# Editing an antibody Fv against an archaeal HEPN domain-containing protein

Target, a HEPN domain-containing protein from Archaea: MINPVSEVRYRYRLAVEHLERAERLFSLGDWAGVVAYSQLAVENFAKAVVAVFEVPTWSYDPSNQLRSLLDAVPLEARREAEELANIARDLAPEHGRTSYGEPSAGLVPSDIYKREHAVEALEKGRRARELAGKVLGAMGIAP

Starting Fv, numbered sequentially along each chain: VH: QVQLVQSGAEVKKPGASVKVSCKASGYTYTKHQMHWVRQAPGQGLEWMGYIVPGINPGKYNEKFKGKATMTSDTSASTAYMELSSLRSDDTAVYYCARFITGGEAFLYWGQGTTVTVSS VL: DIVMTQSPSTLSASVGDRVTITCKASQSISSKFAWYQQKPGKAPKLLISDATTLQSGVPSRFSGSGSGTEFTLTISSLQPDDFATYFCQQTYSAHLTFGQGTKLEIK

Predicted structure:
């Protein structure tokens, strides 16, 4: 990998920016917005880890790419990297739904997303930050 | 098919150093850790540490910090382990090893390199 | 460090015997555990991963059992090719450790 640290730091910074936006939207009661930006945060925390090894794909679900790299992740953080991949997969379906709702049922995002969905997504975003930090730290990279 | 081919046997005097090589083939070298395991004559297996090729310095068993230095040449898909300040109790067979894909058991082993330290 | 203790250290047996080797971990390691066979002058060969999963190409007379702190390797009917030294290993901790070995000798 040529110059991976700048891509890692870009992805990590981008994820933090999205997470902070999700936090602000929570205080405003924009539940669909919280889920949307939590998904983007989680996606980019996972891509920050992927970036250590290879160029992240354009997919909004990096979980399979991250899983393909678990054999290279230090043993003390391998379980954390797997958990990060699981969280990324869990939130990936929200990528489009937070923008369009469920068109086939005539539902806009506010019909689907309530405070409880926002709480859960935000918790996953915060957890993903912790996990990415641990995995990167185990590889000697300060985000 | 995965292969790990190690350098040949070495005979050294106390105080010298030795560098053992492990050439990997049959897989994406940078996507897997490379581990080192030693076995003193008539003794069991002892994990020494690992590196992630091209990425980080890896992790050493504390017993071997200052004794062993693990490095990698990613372009040659070759891992190295250097032992410094050799003593007679460093006499052993040294193996490179890689985990099974998706697990933590050693499926792939080099053939071993015998290092003999004699006065 | 997780200490892996094998018993017995040496086992004498005849072709056709059922053989059992035990490995005890100093703490619970779930099923993060492997068995290896080693013949003189050769690298270890992985027999069983995750305590019970038989590796491809390993004869079905080999089986592994156990979880937590106590693990067993069983050879149901010993063959001449099975006389070797056997090692257990925990794969739970990032600091990997092996048992001291069990030498299986012909009686």
């Amino acid at each position: 990998m040529i110059n991976p640290v700048s891509e890692v730091r870009y992805r990590y910074r981008l994820a933090v920016e999205h997470l902070e936006r999700a936090e602000r939207l929570f205080s405003l009661g924009d539940w669909a917005g919280v889920v949307a930006y939590s998904q983007l945060a989680v996606e980019n925390f996972a891509k920050a880890v992927v970036a250590v090894f290879e160029v992240p794909t354009w997919s909004y679900d990096p979980s399979n790419q991250l899983r393909s790299l678990l054999d290279a992740v230090p043993l003390e953080a391998r379980r954390e990297a797997e958990e990060l991949a699981n969280i990324a997969r869990d939130l990936a379906p929200e990528h489009g739904r937070t923008s369009y709702g469920e068109p086939s049922a005539g539902l806009v995002p506010s019909d689907i997303y309530k405070r409880e969905h926002a709480v859960e997504a935000l918790e996953k975003g915060r957890r993903a930050r912790e996990l990415a930090g641990k995995v990167l730290g185990a590889m000697g990279i300060a985000p | 098919q995965v292969q790990l081919v190690q350098s040949g046997a070495e005979v050294k005097k106390p105080g010298a150093s030795v560098k053992v090589s492990c050439k990997a083939s049959g897989y994406t070298y940078t996507k897997h850790q490379m581990h080192w395991v030693r076995q003193a004559p008539g003794q069991g297996l002892e994990w020494m540490g690992y590196i992630v090729p091209g990425i980080n310095p890896g992790k050493y068993n504390e017993k071997f910090k200052g004794k062993a230095t693990m490095t990698s040449d990613t372009s040659a898909s070759t891992a190295y382990m250097e032992l410094s300040s050799l003593r007679s109790d460093d006499t052993a067979v040294y193996y490179c090893a890689r985990f099974i894909t998706g697990g933590e058991a050693f499926l792939y082993w080099g053939q071993g390199t015998t290092v003999t330290v004699s006065s | 460090d997780i200490v892996m203790t094998q018993s017995p250290s040496t086992l004498s047996a005849s072709v056709g015997d059922r053989v059992t080797i035990t490995c005890k971990a100093s703490q619970s390691i779930s099923s993060k555990f492997a068995w290896y066979q080693q013949k003189p002058g050769k690298a270890p060969k992985l027999l069983i991963s995750d305590a019970t999963t038989l590796q491809s190409g390993v004869p079905s007379r080999f089986s592994g059992s156990g979880s937590g702190t106590e693990f067993t390797l069983t050879i149901s009917s010993l063959q001449p090719d099975d006389f070797a030294t056997y090692f257990c290993q925990q794969t739970y901790s990032a600091h990997l450790t092996f048992g001291q070995g069990t030498k299986l000798e012909i009686k």

Nothing here is measured: all structures and binding outcomes are computational predictions.

## Design 1: heavy H32→M

After heavy H32→M, the binder is predicted to hold the target far more loosely than the starting Fv, our first template. Heavy H32, in CDR-H1, rests against target D71. The variant cannot be placed reliably, so it is only an inference that a polar ring suits this aspartate better than flexible, greasy methionine.

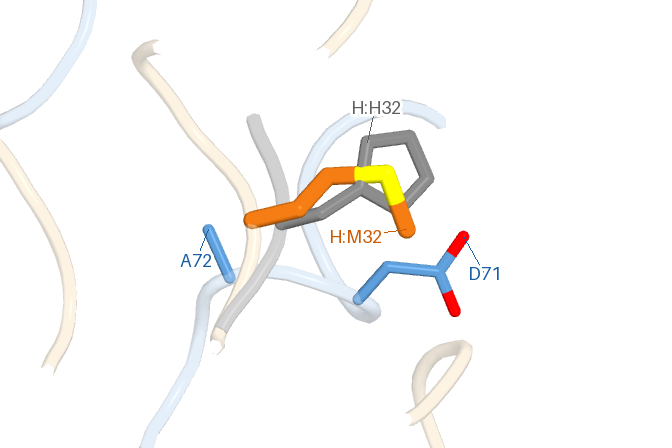
Heavy H32→M laid onto the template's pose, with the old side chain gray, the new one orange, and target D71 and A72 blue. Here and below, any dashes link polar atoms that lie close in one sampled model; the description keeps to bonds found in a majority of the models.

## Design 2: heavy K31→E

If heavy K31→E is introduced, the predicted verdict is severe impairment. This CDR-H1 lysine forms a salt bridge with target E54, lies against L69 and shares a backbone hydrogen bond with A72. No dependable pose emerges for the variant, but glutamate would plausibly turn attraction to target E54 into repulsion.

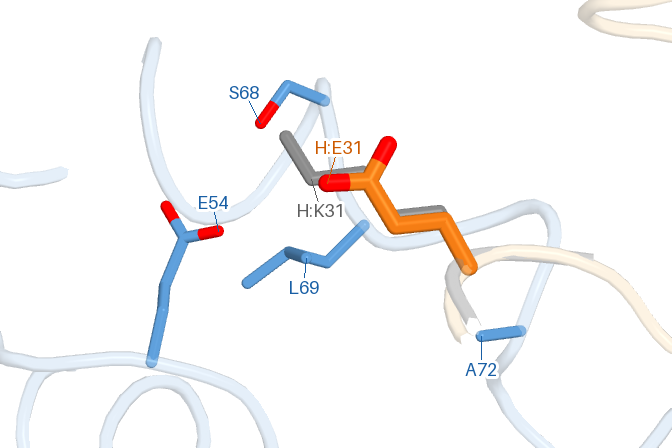
Heavy K31→E laid onto the template's pose, beside target E54, S68, L69 and A72.

## Design 3: heavy K31→W + heavy Y50→H

Relative to the template, heavy K31→W + heavy Y50→H is predicted to bind far worse. Tryptophan cannot replace the salt bridge to target E54, and histidine may fall short of target P74 and E76, which the CDR-H2 tyrosine reaches. The new contacts are uncertain, and neither edit can be blamed alone.

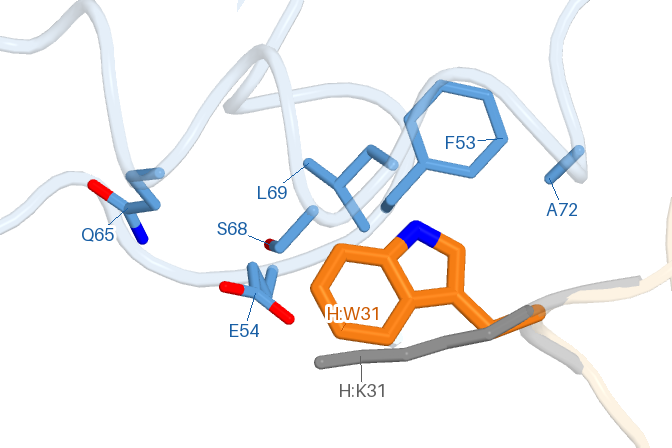
Heavy K31→W laid onto the template's pose, near target F53, E54, L69 and A72.

## Design 4: heavy K31→D + heavy Q33→R

Given heavy K31→D + heavy Q33→R, computed binding drops steeply. Heavy Q33, in CDR-H1, sits against target A72 and hydrogen-bonds to the V73 backbone. Arginine may be too bulky there, while aspartate again brings an acid toward target E54. Without a trustworthy pose, both explanations are tentative.

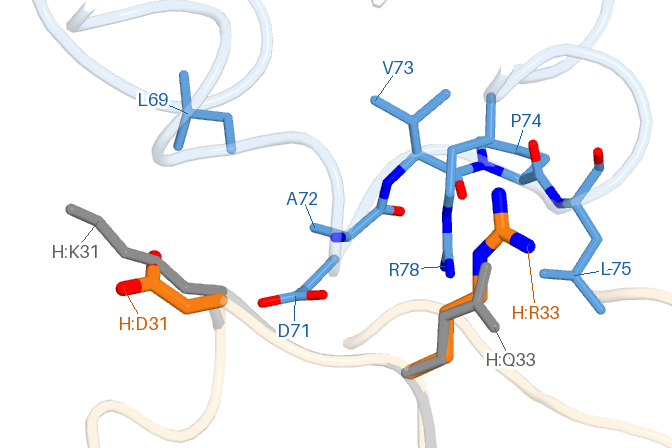
Heavy K31→D + heavy Q33→R laid onto the template's pose, near target L69, A72, V73 and R78.

## Design 5: light A94→W

With light A94→W, the modelled complex stays about as strong as before. Both side chains contact target L75 and E76 from CDR-L3. Elsewhere, heavy Q33 and Y50 pick up target L75, and heavy I55 picks up target M139. The extra contacts bring no clear benefit, so the template keeps alanine.

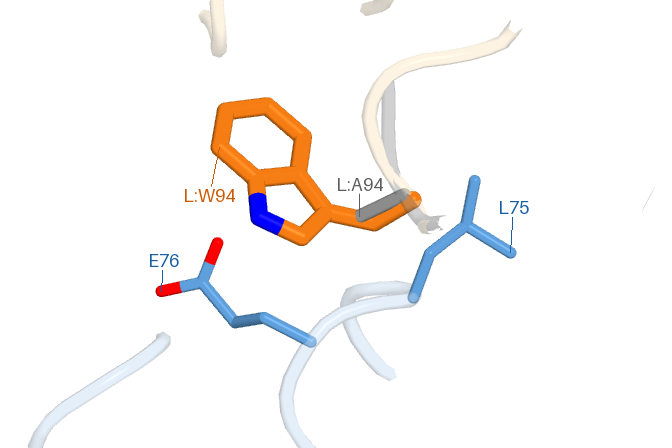
Light A94→W beside target L75 and E76.

## Design 6: heavy H35→R + heavy I55→T

Heavy H35→R + heavy I55→T is expected to weaken the complex. Heavy H35 in CDR-H1 only grazes target L75, while heavy I55 in CDR-H2 lies against target V52 and F53. The variant's placement is unreliable, but both edits add polarity beside hydrophobic residues, and either could be costly.

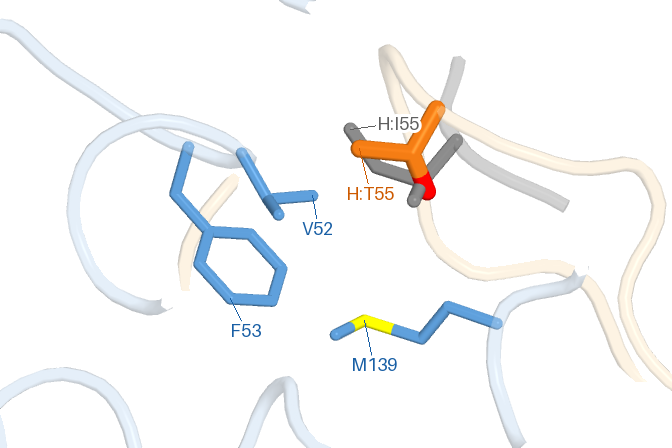
Heavy I55→T with target V52, F53 and M139.

## Design 7: heavy H32→V + heavy T101→V

After heavy H32→V + heavy T101→V, the predicted grip is far looser than the template's. Heavy H32 leans on target D71, which heavy T101 in CDR-H3 just brushes. The valines' contacts cannot be established. Since replacing the histidine alone is damaging in design 1, its loss is the likelier cause.

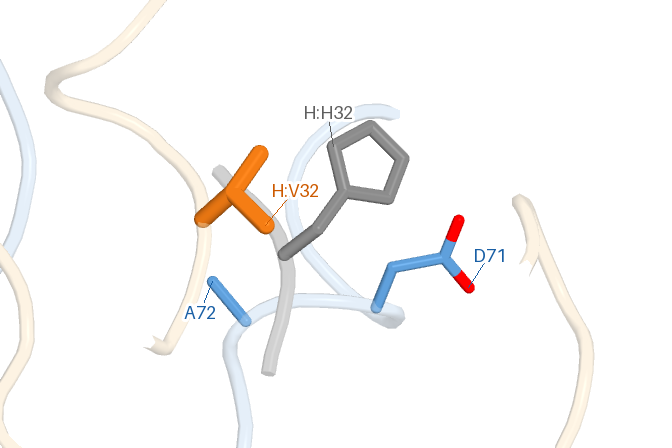
Heavy H32→V near target D71 and A72.

## Design 8: heavy Q33→L

If heavy Q33→L is introduced, the predicted verdict is improvement, and this becomes the template. Leucine keeps the contact with target A72. The hydrogen bond to target V73 goes, and one appears between the backbones of heavy L33 and target D71.

Heavy V52 shifts from target A72 to P74, and heavy E104 loses its salt bridge with target R78. A nonpolar side chain seems to suit this largely hydrophobic stretch well enough to outweigh those losses.

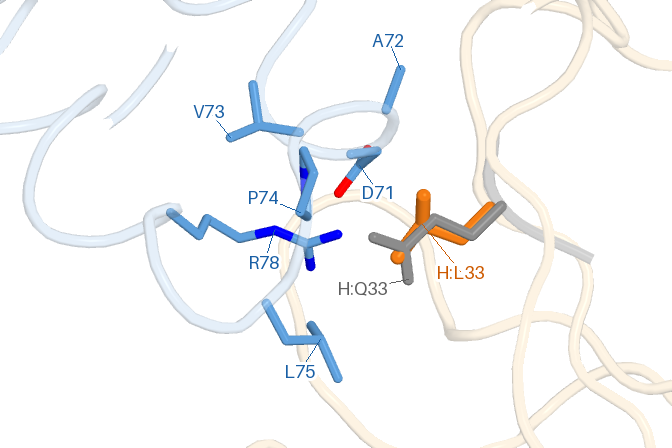
Heavy Q33→L with target D71, A72, V73, P74, L75 and R78.

## Design 9: light K32→G

Relative to the template, light K32→G is predicted to bind about the same. The CDR-L1 lysine sits near target R79, another positive charge, whereas glycine makes no lasting contact. Any repulsion is apparently minor, and the edit is not kept.

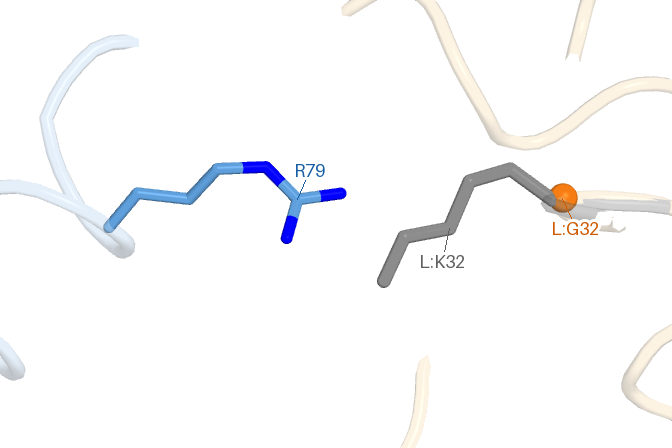
Light K32→G near target R79.

## Design 10: heavy G54→V + heavy F99→W

Given heavy G54→V + heavy F99→W, computed binding rises, and both edits enter the template. In CDR-H2, glycine has no persistent contact, while valine reaches target V52 and F53. In CDR-H3, tryptophan covers target L75 as phenylalanine does. Burying more hydrophobic surface could explain the gain, but this pair does not show which edit supplies it.

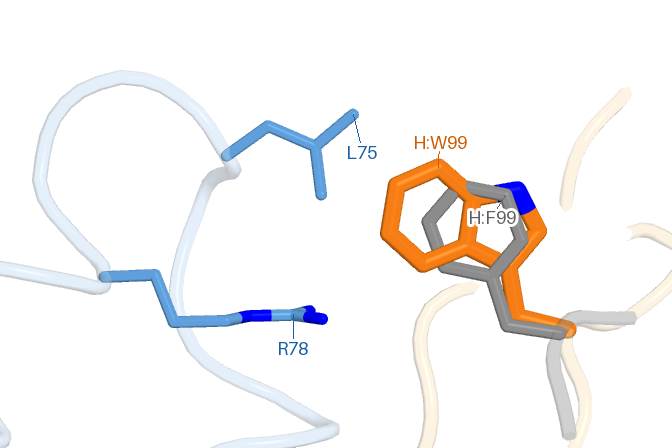
Heavy F99→W beside target L75 and R78.

## Design 11: heavy P57→L

Owing to heavy P57→L, the modelled complex strengthens greatly, making this the template. Both residues contact target M139 from CDR-H2. Nearby, heavy K59 now lies against target P74, which heavy V52 releases, and hydrogen-bonds to the backbone of target A138. Leucine may fit the methionine better, and removing proline's backbone constraint may let the loop settle more favorably.

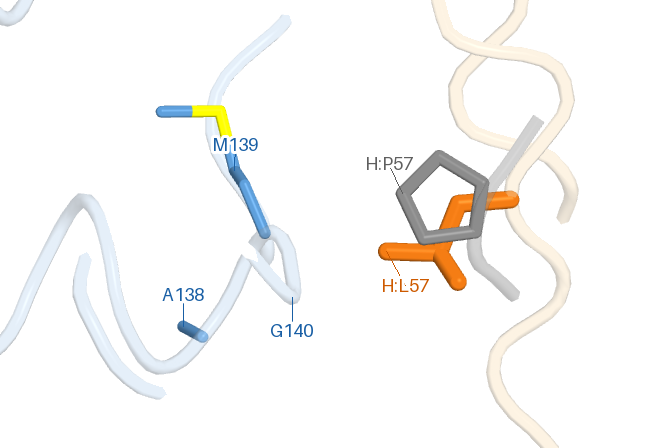
Heavy P57→L with target A138, M139 and G140.

## Design 12: heavy Y50→L + heavy I100→P

Heavy Y50→L + heavy I100→P is expected to weaken the complex severely. In the template, heavy Y50 covers target P74 and L75 and hydrogen-bonds to the L75 backbone; leucine makes no stable contact. Heavy L33 and light L96 also lose target L75, although heavy V52 gains target M139.

Heavy position 100 only skims target D71 either way. The contacts point toward the missing tyrosine, but proline could also distort CDR-H3.

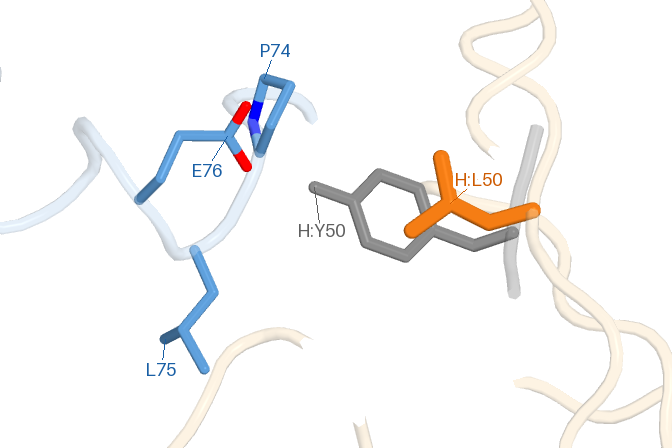
Heavy Y50→L with target P74, L75 and E76.

## Design 13: heavy V54→A

After heavy V54→A, the binder is predicted to hold on about as tightly as the template. Alanine touches target F53 just as valine does, suggesting that a methyl group is enough here. The template keeps valine.

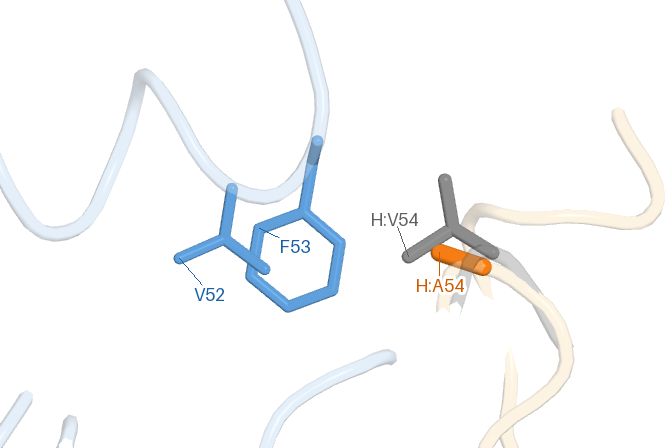
Heavy V54→A beside target V52 and F53.

## Design 14: heavy L57→V + heavy T101→Y

If heavy L57→V + heavy T101→Y is introduced, the predicted verdict is impairment. The shorter valine hardly reaches target M139, and tyrosine, like threonine, only brushes target D71. Heavy V52 regains target P74. Poorer packing against the methionine is a reasonable explanation, though the edits are not tested separately.

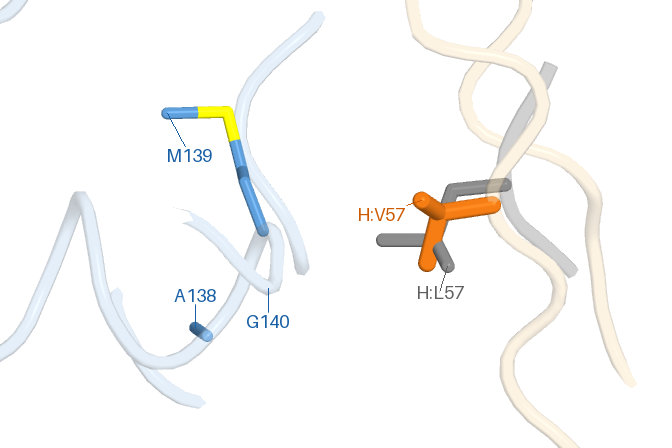
Heavy L57→V with target A138, M139 and G140.

## Design 15: heavy W99→L

Relative to the template, heavy W99→L is predicted to bind about the same. Tryptophan rests on target L75 and R78, which leucine only grazes. Heavy H35 now meets target L75 and may compensate. The large ring appears dispensable, but the template is unchanged.

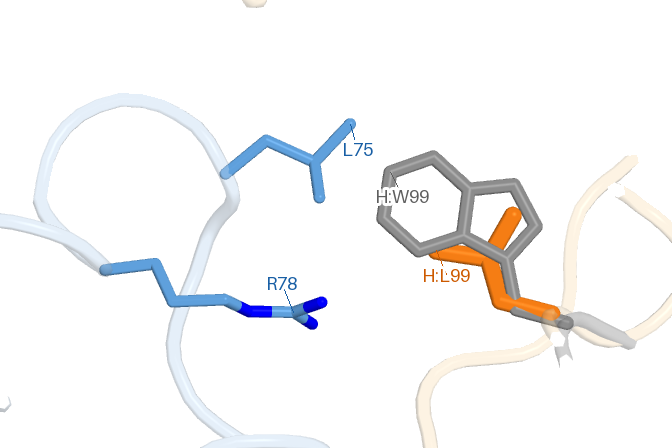
Heavy W99→L beside target L75 and R78.

## What the predictions favor

The overall best is design 11, carrying heavy Q33→L + heavy G54→V + heavy P57→L + heavy F99→W. It has a confidently modelled interface and is predicted to bind far better than the start.

Its sequence: VH: QVQLVQSGAEVKKPGASVKVSCKASGYTYTKHLMHWVRQAPGQGLEWMGYIVPVINLGKYNEKFKGKATMTSDTSASTAYMELSSLRSDDTAVYYCARWITGGEAFLYWGQGTTVTVSS VL: DIVMTQSPSTLSASVGDRVTITCKASQSISSKFAWYQQKPGKAPKLLISDATTLQSGVPSRFSGSGSGTEFTLTISSLQPDDFATYFCQQTYSAHLTFGQGTKLEIK

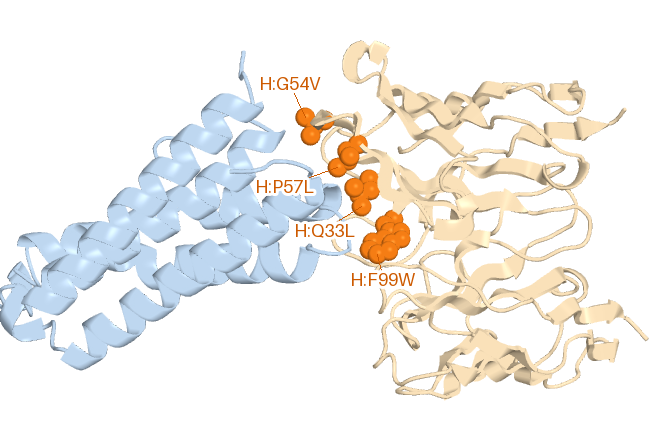
The whole final complex, with the target pale blue, the binder pale orange and side chains that differ from the start as orange spheres.

The predictions favor hydrophobic coverage of two target patches. On target A72 to L75, they prefer leucine at heavy 33 and support keeping tyrosine at heavy 50, which offers both packing and a hydrogen bond. Heavy W99, light A94 and light L96 also surround target L75. On target F53 and M139, they favor nonpolar CDR-H2 residues: heavy V54, I55 and especially L57.

Polar contacts frame these patches. Heavy H32 rests on target D71, which hydrogen-bonds with the backbones of heavy L33 and G102. Heavy K59 pairs with target E76 and the A138 backbone. Lysine is also worth keeping at heavy 31, although the final model shows it against target L69 without the E54 salt bridge.

Size matters less at heavy 54 (alanine or valine), heavy 99 (leucine or tryptophan) and light 94 (alanine or tryptophan). The predictions argue against an acid at heavy 31 or a nonpolar replacement for heavy H32. Less certainly, because the evidence comes from paired edits, they disfavor arginine at heavy 33 or 35, proline at heavy 100, and smaller side chains at heavy 50, 55 or 57.